Minibinder design against an actinomycete phosphohydrolase

The target is a phosphohydrolase from Actinomycetes, possibly one domain of the full protein.

Target sequence: MTVLVEDPIVDAVLDRYAETIGESLTDYRNHLYRAMNYQLRLLGMTEAPPEIALAWATHDIGIWTAGTWDYLDPSVALAEQLAPEFGVTDIARVRSMVAEHHKLRTVEDLWVETFRLGDRIDAFRGLYVWTGLERSDVREVVEALPYGGFHGFLLRTAGRWTLKHPLRPMPMLRW

Starting design, a 63-residue minibinder: MKFSWLKFYSDFLKKLAMLIKEDKINFDDFDEEDQSKLFSIVMNLFYEQAEKYFEELEEKENQ

The predicted pose of the binder on its target:
């Protein structure tokens, strides 16, 4: 499958918030595109439906738009606010993909579950291979969309948060 | 107090942030690839321990 490196909805959202995301823009862009490719390949899709594209564009955006490591609620709020603009017909599914992407347990909805897995595959550098993905899928995606500094940024951000909240180092985790 | 991997990784993140804040470690001197690998290891282990913790809590509540 071809690696998807552009989408009009993702790029419109990122362009709008480029100044706010700042130095992290390229790294965030590459992260969300890597994870989106994993989800789409798990779904057998070659293009992102508007719901999937909007969910990826906004899924971590609260890190910058709200300035917090507790970014799920702000990210969901922005996704819901933008949904009418981008021809999204299933707002509930967008909300679920963003809200549940750090859920520890399997989610039954196929789009929400593959979204959750796509993010985890990227966070784990493809350590796990699921049915429908191979190590070559991860290699192809990473070659087109390098890791860069995104994971290092997350590690530093988690560290700074943990200094202030030592009992809640990962506030976005859900059961 | 029994060893807790969750506490271990929380303390690790805190110490790393303190060293960076105090300019005792320049994080930019570390290869981005090595930073990425470290993040992946820490996150995988943290997720594993978080799952075990919540599974055990849920089992106690169902007894």
């Amino acid at each position: 499958m071809t690696v998807l490196v552009e989408d009009p909805i993702v790029d419109a959202v990122l362009d709008r918030y480029a100044e706010t995301i700042g130095e992290s823009l390229t790294d965030y862009r590459n992260h969300l595109y890597r994870a989106m490719n994993y989800q789409l390949r798990l779904l057998g899709m070659t293009e992102a439906p508007p719901e999937i594209a909007l969910a990826w564009a906004t899924h971590d955006i609260g890190i910058w738009t709200a300035g917090t490591w507790d970014y799920l609620d702000p990210s969901v709020a922005l996704a819901e606010q933008l949904a009418p603009e981008f021809g999204v017909t299933d707002i509930a599914r967008v909300r679920s993909m963003v809200a549940e992407h750090h859920k520890l347990r399997t989610v039954e909805d196929l789009w929400v579950e593959t979204f959750r897995l796509g993010d985890r595959i990227d966070a784990f550098r493809g350590l796990y291979v699921w049915t429908g993905l191979e190590r070559s899928d991860v290699r192809e995606v990473v070659e087109a969309l390098p890791y860069g500094g995104f994971h290092g940024f997350l590690l530093r951000t988690a560290g700074r948060w943990t200094l202030k909240h030592p009992l809640r180092p990962m506030p976005m985790l859900r059961w | 107090m029994k060893f807790s991997w969750l506490k271990f990784y929380s303390d690790f993140l805190k110490k790393l942030a303190m060293l960076i804040k105090e300019d005792k470690i320049n994080f930019d001197d570390f290869d981005e690839e090595d930073q990425s690998k470290l993040f992946s290891i820490v996150m995988n282990l943290f997720y594993e321990q978080a799952e075990k913790y919540f599974e055990e809590l849920e089992e106690k509540e169902n007894q």

Every structure, contact and ranking below was computed from modelled complexes, not measured, so whether any of these designs really binds is unknown.

The first step combined valine in place of Leu16 on the binder's helix 1 with two substitutions on helix 2, glycine in place of Ser36 and lysine in place of Glu51. This variant ranked worse, and the starting design remained the current lead. Ser36 had hydrogen-bonded to the target's Arg125 and His151, and Gly36 made only slight contact there. Leu16 had packed on target Leu155, a contact Val16 did not keep, and Lys51 lost Glu51's salt bridge with target Arg120. A likely reason is that glycine has no side chain to offer these polar partners, though the three changes cannot be separated.

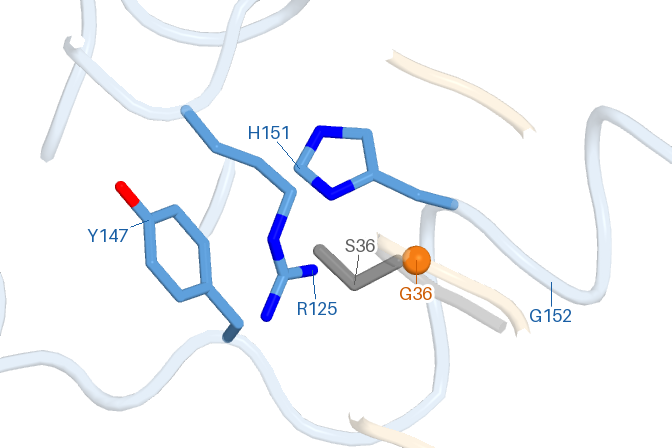
Glycine in place of Ser36, with the old side chain in gray, the new one in orange and target residues Arg125, Tyr147, His151 and Gly152 in blue. Each close-up shows one of several predicted models, with close polar atoms joined by dashes; the description keeps to bonds found in a majority of the models.

Next, from the same starting design, methionine in place of Phe30, in the loop between the helices, was paired with lysine in place of Glu51. The pair was a better predicted binder and became the current lead. Residue 30 had no steady contact before or after. Lys51 again gave up the salt bridge with target Arg120, this time packing on target Trp175. Elsewhere, the binder's Trp5 now packed on target Leu167 and Pro169, and Tyr9 hydrogen-bonded to the backbone of Pro166, while Leu16 and Ala17 lost their contacts. The gain may come from this new helix 1 packing, since the lost salt bridge cannot explain it.

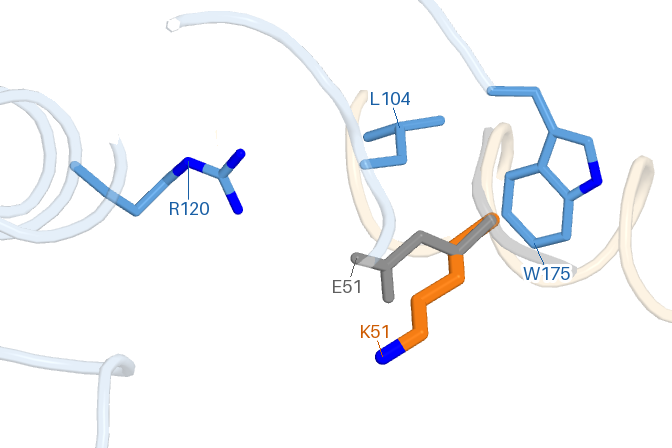
Lysine in place of Glu51, shown with target residues Leu104, Arg120 and Trp175.

The following step made three substitutions on helix 2: alanine in place of Ser36, glutamine in place of Lys51 and leucine in place of Phe54. Predicted affinity decreased by a large margin, and the current lead stayed. In the lead, Ser36 hydrogen-bonded to target Arg125 and His151, Lys51 packed on Trp175, and Phe54 packed on Leu104 and Trp175. The variant's placement was too uncertain for its new contacts to be read. Alanine lacks the hydroxyl that serine uses for hydrogen bonding, which may be part of the cost.

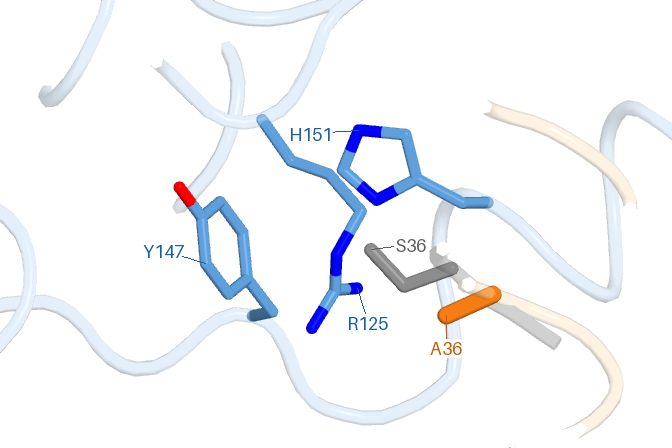
Alanine in place of Ser36, shown with target residues Arg125, Tyr147 and His151.

Then came methionine in place of Lys2 near the start of the chain, leucine in place of Phe39 and asparagine in place of Ala50, both on helix 2. The result was a far poorer predicted binder, so the lead did not change. Phe39 had packed on target Ala123, His151, Leu154 and Leu155; Leu39 reached only Arg125 and His151. The whole binder shifted, and the contacts of Trp5 and Tyr9 disappeared. Residues 2 and 50 changed little in contact. Leucine is smaller than phenylalanine and not aromatic, so it probably filled this pocket less well.

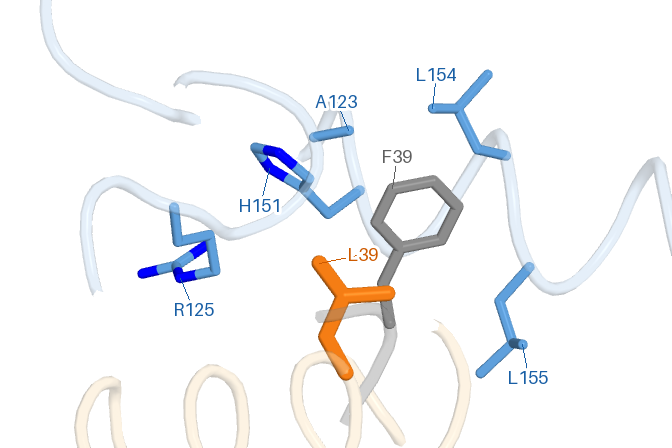
Leucine in place of Phe39, shown with target residues Ala123, Arg125, His151, Leu154 and Leu155.

Another helix 2 set followed: lysine in place of Glu33, aspartate in place of Gln35 and phenylalanine in place of Tyr47. Predicted binding was greatly reduced, and the lead was kept. Glu33 had formed a salt bridge with target Arg125, Gln35 a hydrogen bond with Arg156, and Tyr47 a hydrogen bond with His102 besides packing on Leu104, Arg120, Phe124 and Leu173. No trustworthy arrangement emerged for the variant. Lysine facing Arg125 would set like charges against each other, a plausible contributor.

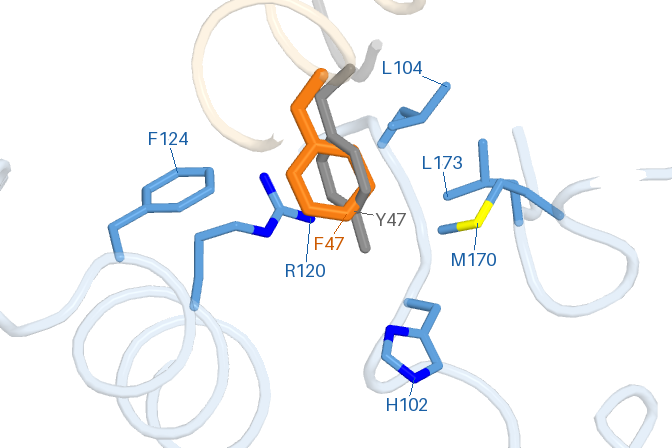
Phenylalanine in place of Tyr47, shown with target residues His102, Leu104, Arg120, Phe124, Met170 and Leu173.

The next step placed tyrosine in place of Asp23 at helix 1, with glutamine in place of Glu32 and glutamate in place of Gln35 on helix 2. Predicted affinity increased, and this design took over as the current lead. Gln32 kept the packing on target Gly148 and Gly149, and Tyr23 showed no steady contact. Glu35 packed on Gly152 and exchanged the hydrogen bond with Arg156 for a salt bridge. A negative charge suits that arginine, which may account for some of the gain.

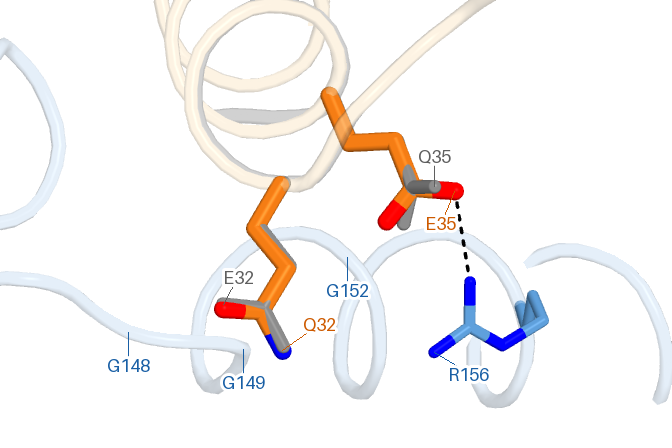
Glutamate in place of Gln35 and glutamine in place of Glu32, shown with target residues Gly148, Gly149, Gly152 and Arg156.

To this lead, a further step applied methionine in place of Trp5, glutamine in place of Glu35 and arginine in place of Lys37. It ranked worse and was not carried forward. Met5 lost the packing on target Leu167 and Pro169. Gln35 still hydrogen-bonded to Arg156 but no longer carried a charge, and Arg37 stayed packed on Arg125, as Lys37 had been. Losing the broad aromatic surface of tryptophan is one likely cause, with the weaker pairing at Arg156 another candidate.

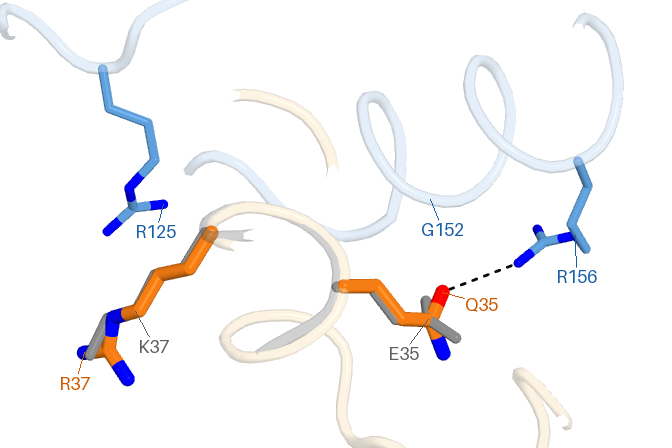
Glutamine in place of Glu35 and arginine in place of Lys37, shown with target residues Arg125, Gly152 and Arg156.

Glutamate in place of Gln32, leucine in place of Tyr47 and glutamate in place of Lys51 were tried together next. This was a far poorer predicted binder, and the lead held. Glu32 kept its glycine contacts. Leu47 packed on target Phe124 and Leu173 but lost His102, Leu104 and Arg120, while Glu51 did not restore a salt bridge with Arg120. The binder's Glu33 and Lys37 also lost their contacts with Arg125. Leucine cannot hydrogen-bond to His102 through its side chain, which probably hurt.

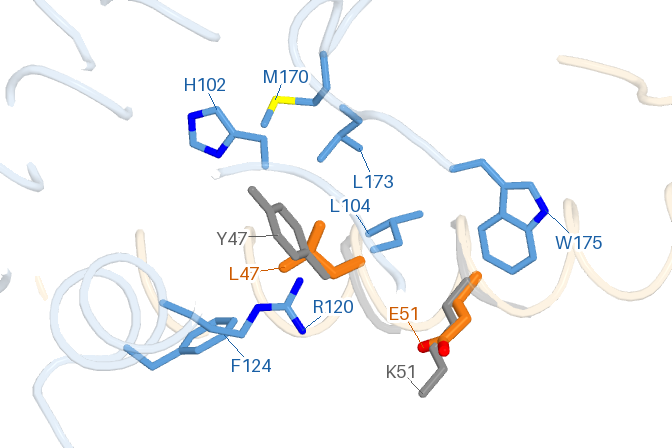
Leucine in place of Tyr47 and glutamate in place of Lys51, shown with target residues His102, Leu104, Arg120, Phe124, Met170, Leu173 and Trp175.

The step after that used leucine in place of Tyr9 on helix 1, leucine in place of Phe46 and lysine in place of Glu55 on helix 2. Predicted binding was much reduced, leaving the lead in place. Leu9 lost the hydrogen bond to the backbone of target Pro166. Leu46 kept Met170 but not Pro169 or Leu173, whereas Lys55 still packed on Trp175. The smaller, non-aromatic side chain at 46 seems to cover this greasy patch less fully.

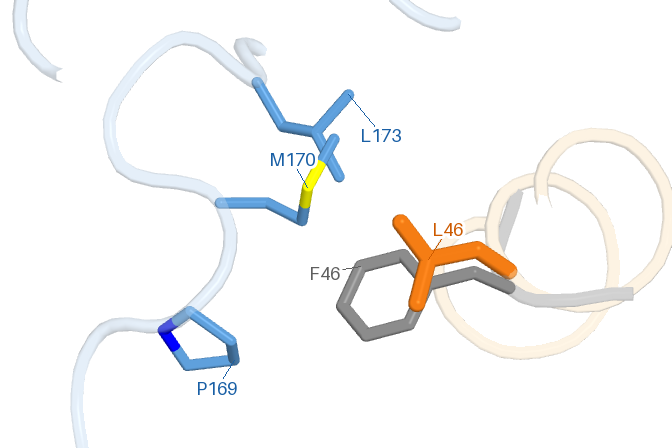
Leucine in place of Phe46, shown with target residues Pro169, Met170 and Leu173.

Three more helix 2 substitutions came next: histidine in place of Phe39, histidine in place of Asn44 and tyrosine in place of Phe46. The combination ranked worse, and the lead stayed. His39 kept all of Phe39's packing and added a hydrogen bond to the backbone of target Ala123. His44 hydrogen-bonded to Tyr128 but lost Phe124, and Tyr46 lost Leu173. Tyr47's hydrogen bond with His102 vanished too. More polar side chains may suit these largely nonpolar surroundings poorly, even where new hydrogen bonds appear.

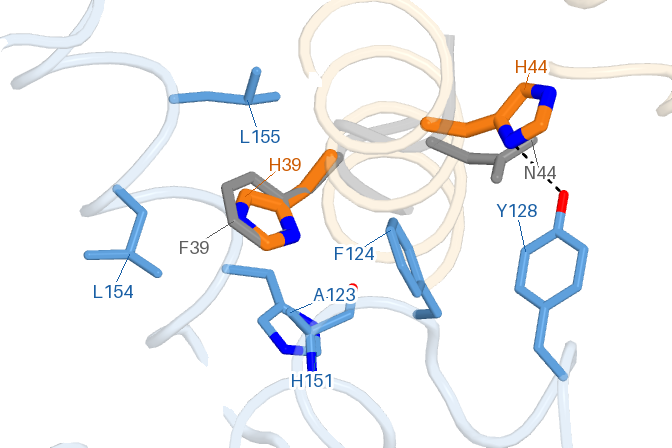
Histidine in place of Phe39 and of Asn44, shown with target residues Ala123, Phe124, Tyr128, His151, Leu154 and Leu155.

Glutamate in place of Asp11 on helix 1 was then joined with alanine in place of Ser40 and methionine in place of Asn44 on helix 2. Predicted binding was improved, making this the current lead. Ala40 packed on target Phe124 and Arg125 just as Ser40 had, and Met44 kept Phe124 and Tyr128. Residue 11 touched nothing steadily. The contact list barely explains the gain; less polar side chains beside Phe124 are a reasonable guess.

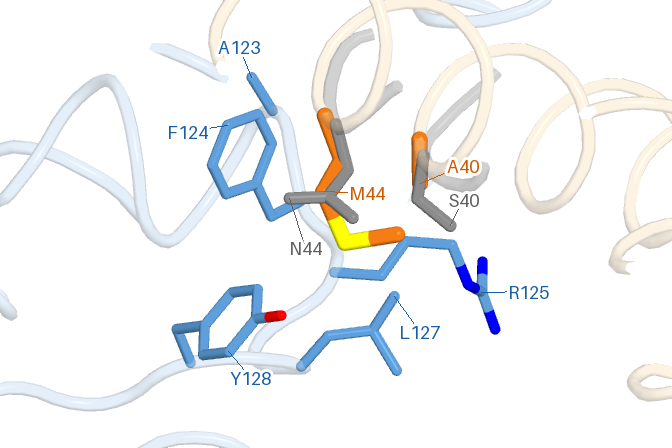
Alanine in place of Ser40 and methionine in place of Asn44, shown with target residues Ala123, Phe124, Arg125, Leu127 and Tyr128.

On that lead, glutamate replaced Met18 on helix 1, while glutamine in place of Tyr53 and glycine in place of Phe54 changed helix 2. The variant was a poorer predicted binder, so the lead remained. Residues 18 and 53 had no steady contact in either form. Gly54 lost Phe54's packing on target Leu104 and nearly all of it on Trp175, though the binder's Ala50 now packed on Leu104. The contacts do not show which substitution was responsible.

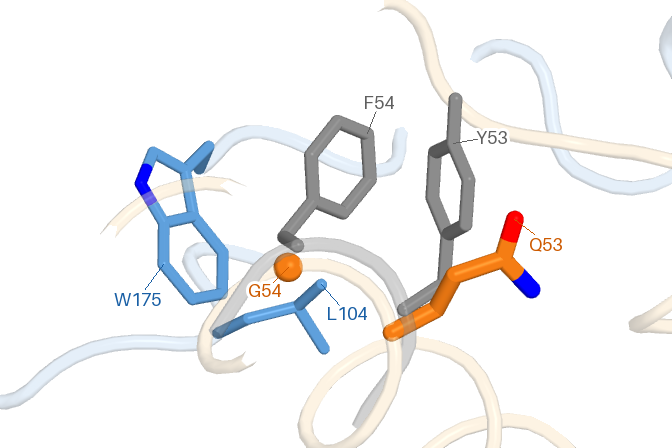
Glycine in place of Phe54 and glutamine in place of Tyr53, shown with target residues Leu104 and Trp175.

Lysine in place of Tyr9, glutamate in place of Gln32 and aspartate in place of Glu48 made up the following step. Together they are expected to reduce affinity, and they were dropped. Lys9 lost the hydrogen bond to the backbone of target Pro166, Glu32 kept Gly149 but not Gly148, and Asp48 lost a slight touch on Tyr128. The missing bond at residue 9 is the clearest candidate, though not an isolated one.

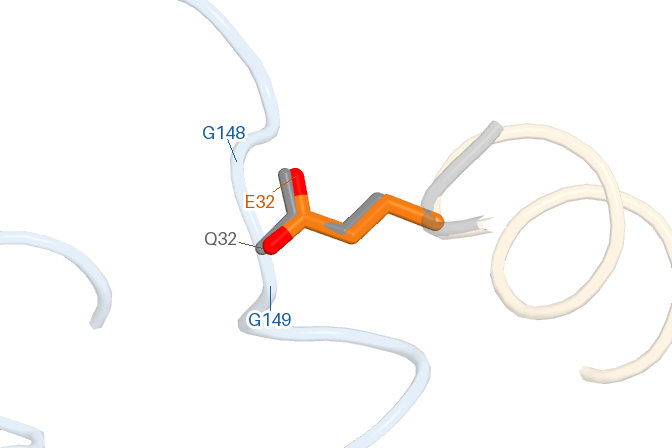
Glutamate in place of Gln32, shown with target residues Gly148 and Gly149.

Helix 2 then received tyrosine in place of Leu38, lysine in place of Ala40 and valine in place of Glu55. The set ranked far worse, and the lead was unchanged. Leu38 had packed on target Leu155, Ala40 on Phe124 and Arg125, and Glu55 on Trp175. The model could not settle on a placement for the variant. Lysine at 40 would bring a positive charge towards Arg125, which may well be unfavorable.

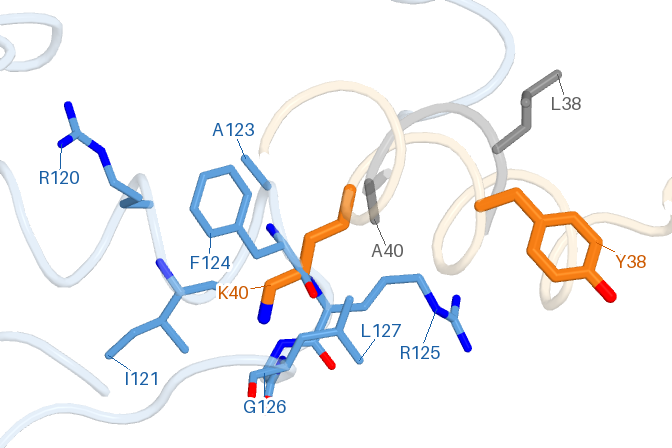
Lysine in place of Ala40 and tyrosine in place of Leu38, laid onto the earlier design's pose, with target residues Arg120, Ile121, Ala123, Phe124, Arg125, Gly126 and Leu127.

Tryptophan in place of Lys37, valine in place of Phe39 and leucine in place of Phe54 were next, all on helix 2. Predicted affinity decreased, and the lead was retained. Trp37 added target Leu127 to its packing on Arg125, but Val39 lost Ala123 and Leu154, and Leu54 lost Leu104. Tyr9 also gave up its hydrogen bond to Pro166. Valine is probably too small to replace phenylalanine at 39.

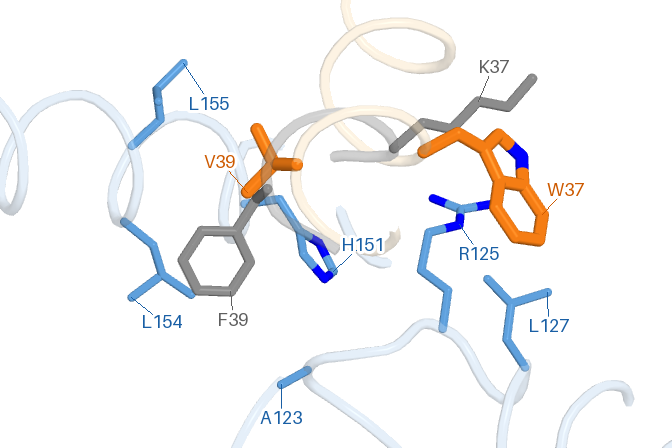
Valine in place of Phe39 and tryptophan in place of Lys37, shown with target residues Ala123, Arg125, Leu127, His151, Leu154 and Leu155.

The last step put asparagine in place of Asp29 in the loop and glycine in place of Phe54 on helix 2. Predicted binding was essentially unchanged, so the lead was kept. Asn29, like Asp29, made no steady contact. Gly54 lost target Leu104 and only brushed Trp175, suggesting that Phe54's packing adds little to the prediction.

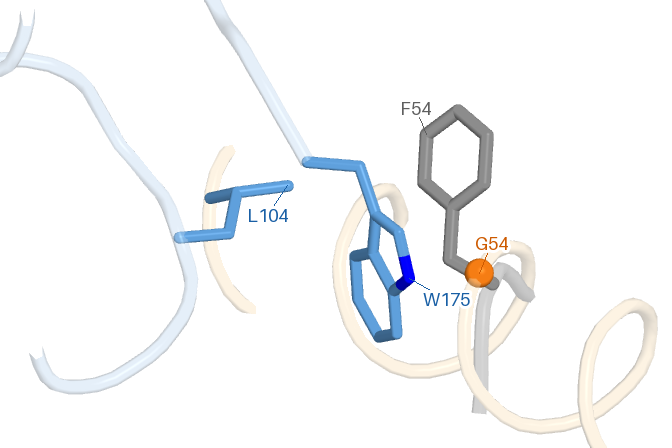
Glycine in place of Phe54, shown with target residues Leu104 and Trp175.

The overall best is therefore the design that introduced Glu11, Ala40 and Met44, which also carries Tyr23, Met30, Gln32, Glu35 and Lys51 from earlier steps. It ranks far better than the starting design, with a confidently predicted interface.

Final design: MKFSWLKFYSEFLKKLAMLIKEYKINFDDMDQEDESKLFAIVMMLFYEQAKKYFEELEEKENQ

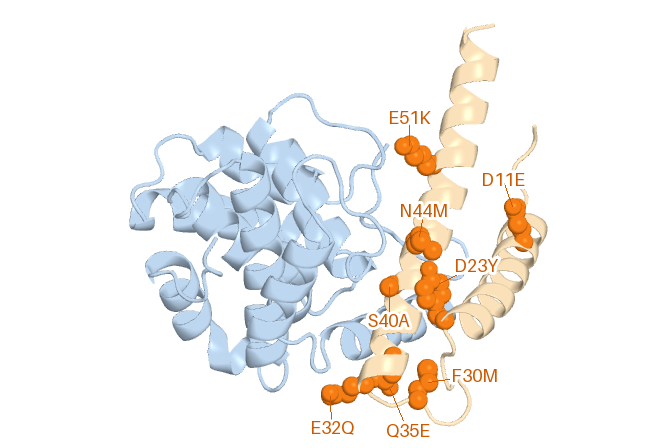
The whole final complex, with the target in pale blue, the binder in pale orange and the side chains that differ from the start as orange spheres.

What the predictions favor is a helix 2 that sets large nonpolar side chains between a few well-placed polar ones. Phe39 sits against target Ala123, His151, Leu154 and Leu155, and Phe46 against Pro169, Met170 and Leu173; every replacement tried at either position was in a losing set. Tyr47 appears to need both its ring and its hydroxyl, for packing and for His102. Small or nonpolar residues fit at 40 and 44, beside Phe124.

Among the polar positions, Ser36 is best kept for Arg125 and His151. Acidic residues are favored at 33, facing Arg125, and at 35, facing Arg156. On helix 1, Trp5 and Tyr9 are worth keeping for Leu167, Pro169 and the backbone of Pro166. Lysine at 51 was part of an improvement despite losing a salt bridge, so a lost contact does not always mean a worse ranking. Position 54 looks tolerant, since glycine there once left the ranking unchanged.

The things to avoid are added positive charge near Arg125, shrunken side chains at 39 and 46, and the loss of hydrogen-bonding groups at 9, 36 and 47. Since substitutions were always tried in combination, these remain well-supported guesses about single positions, not proven effects.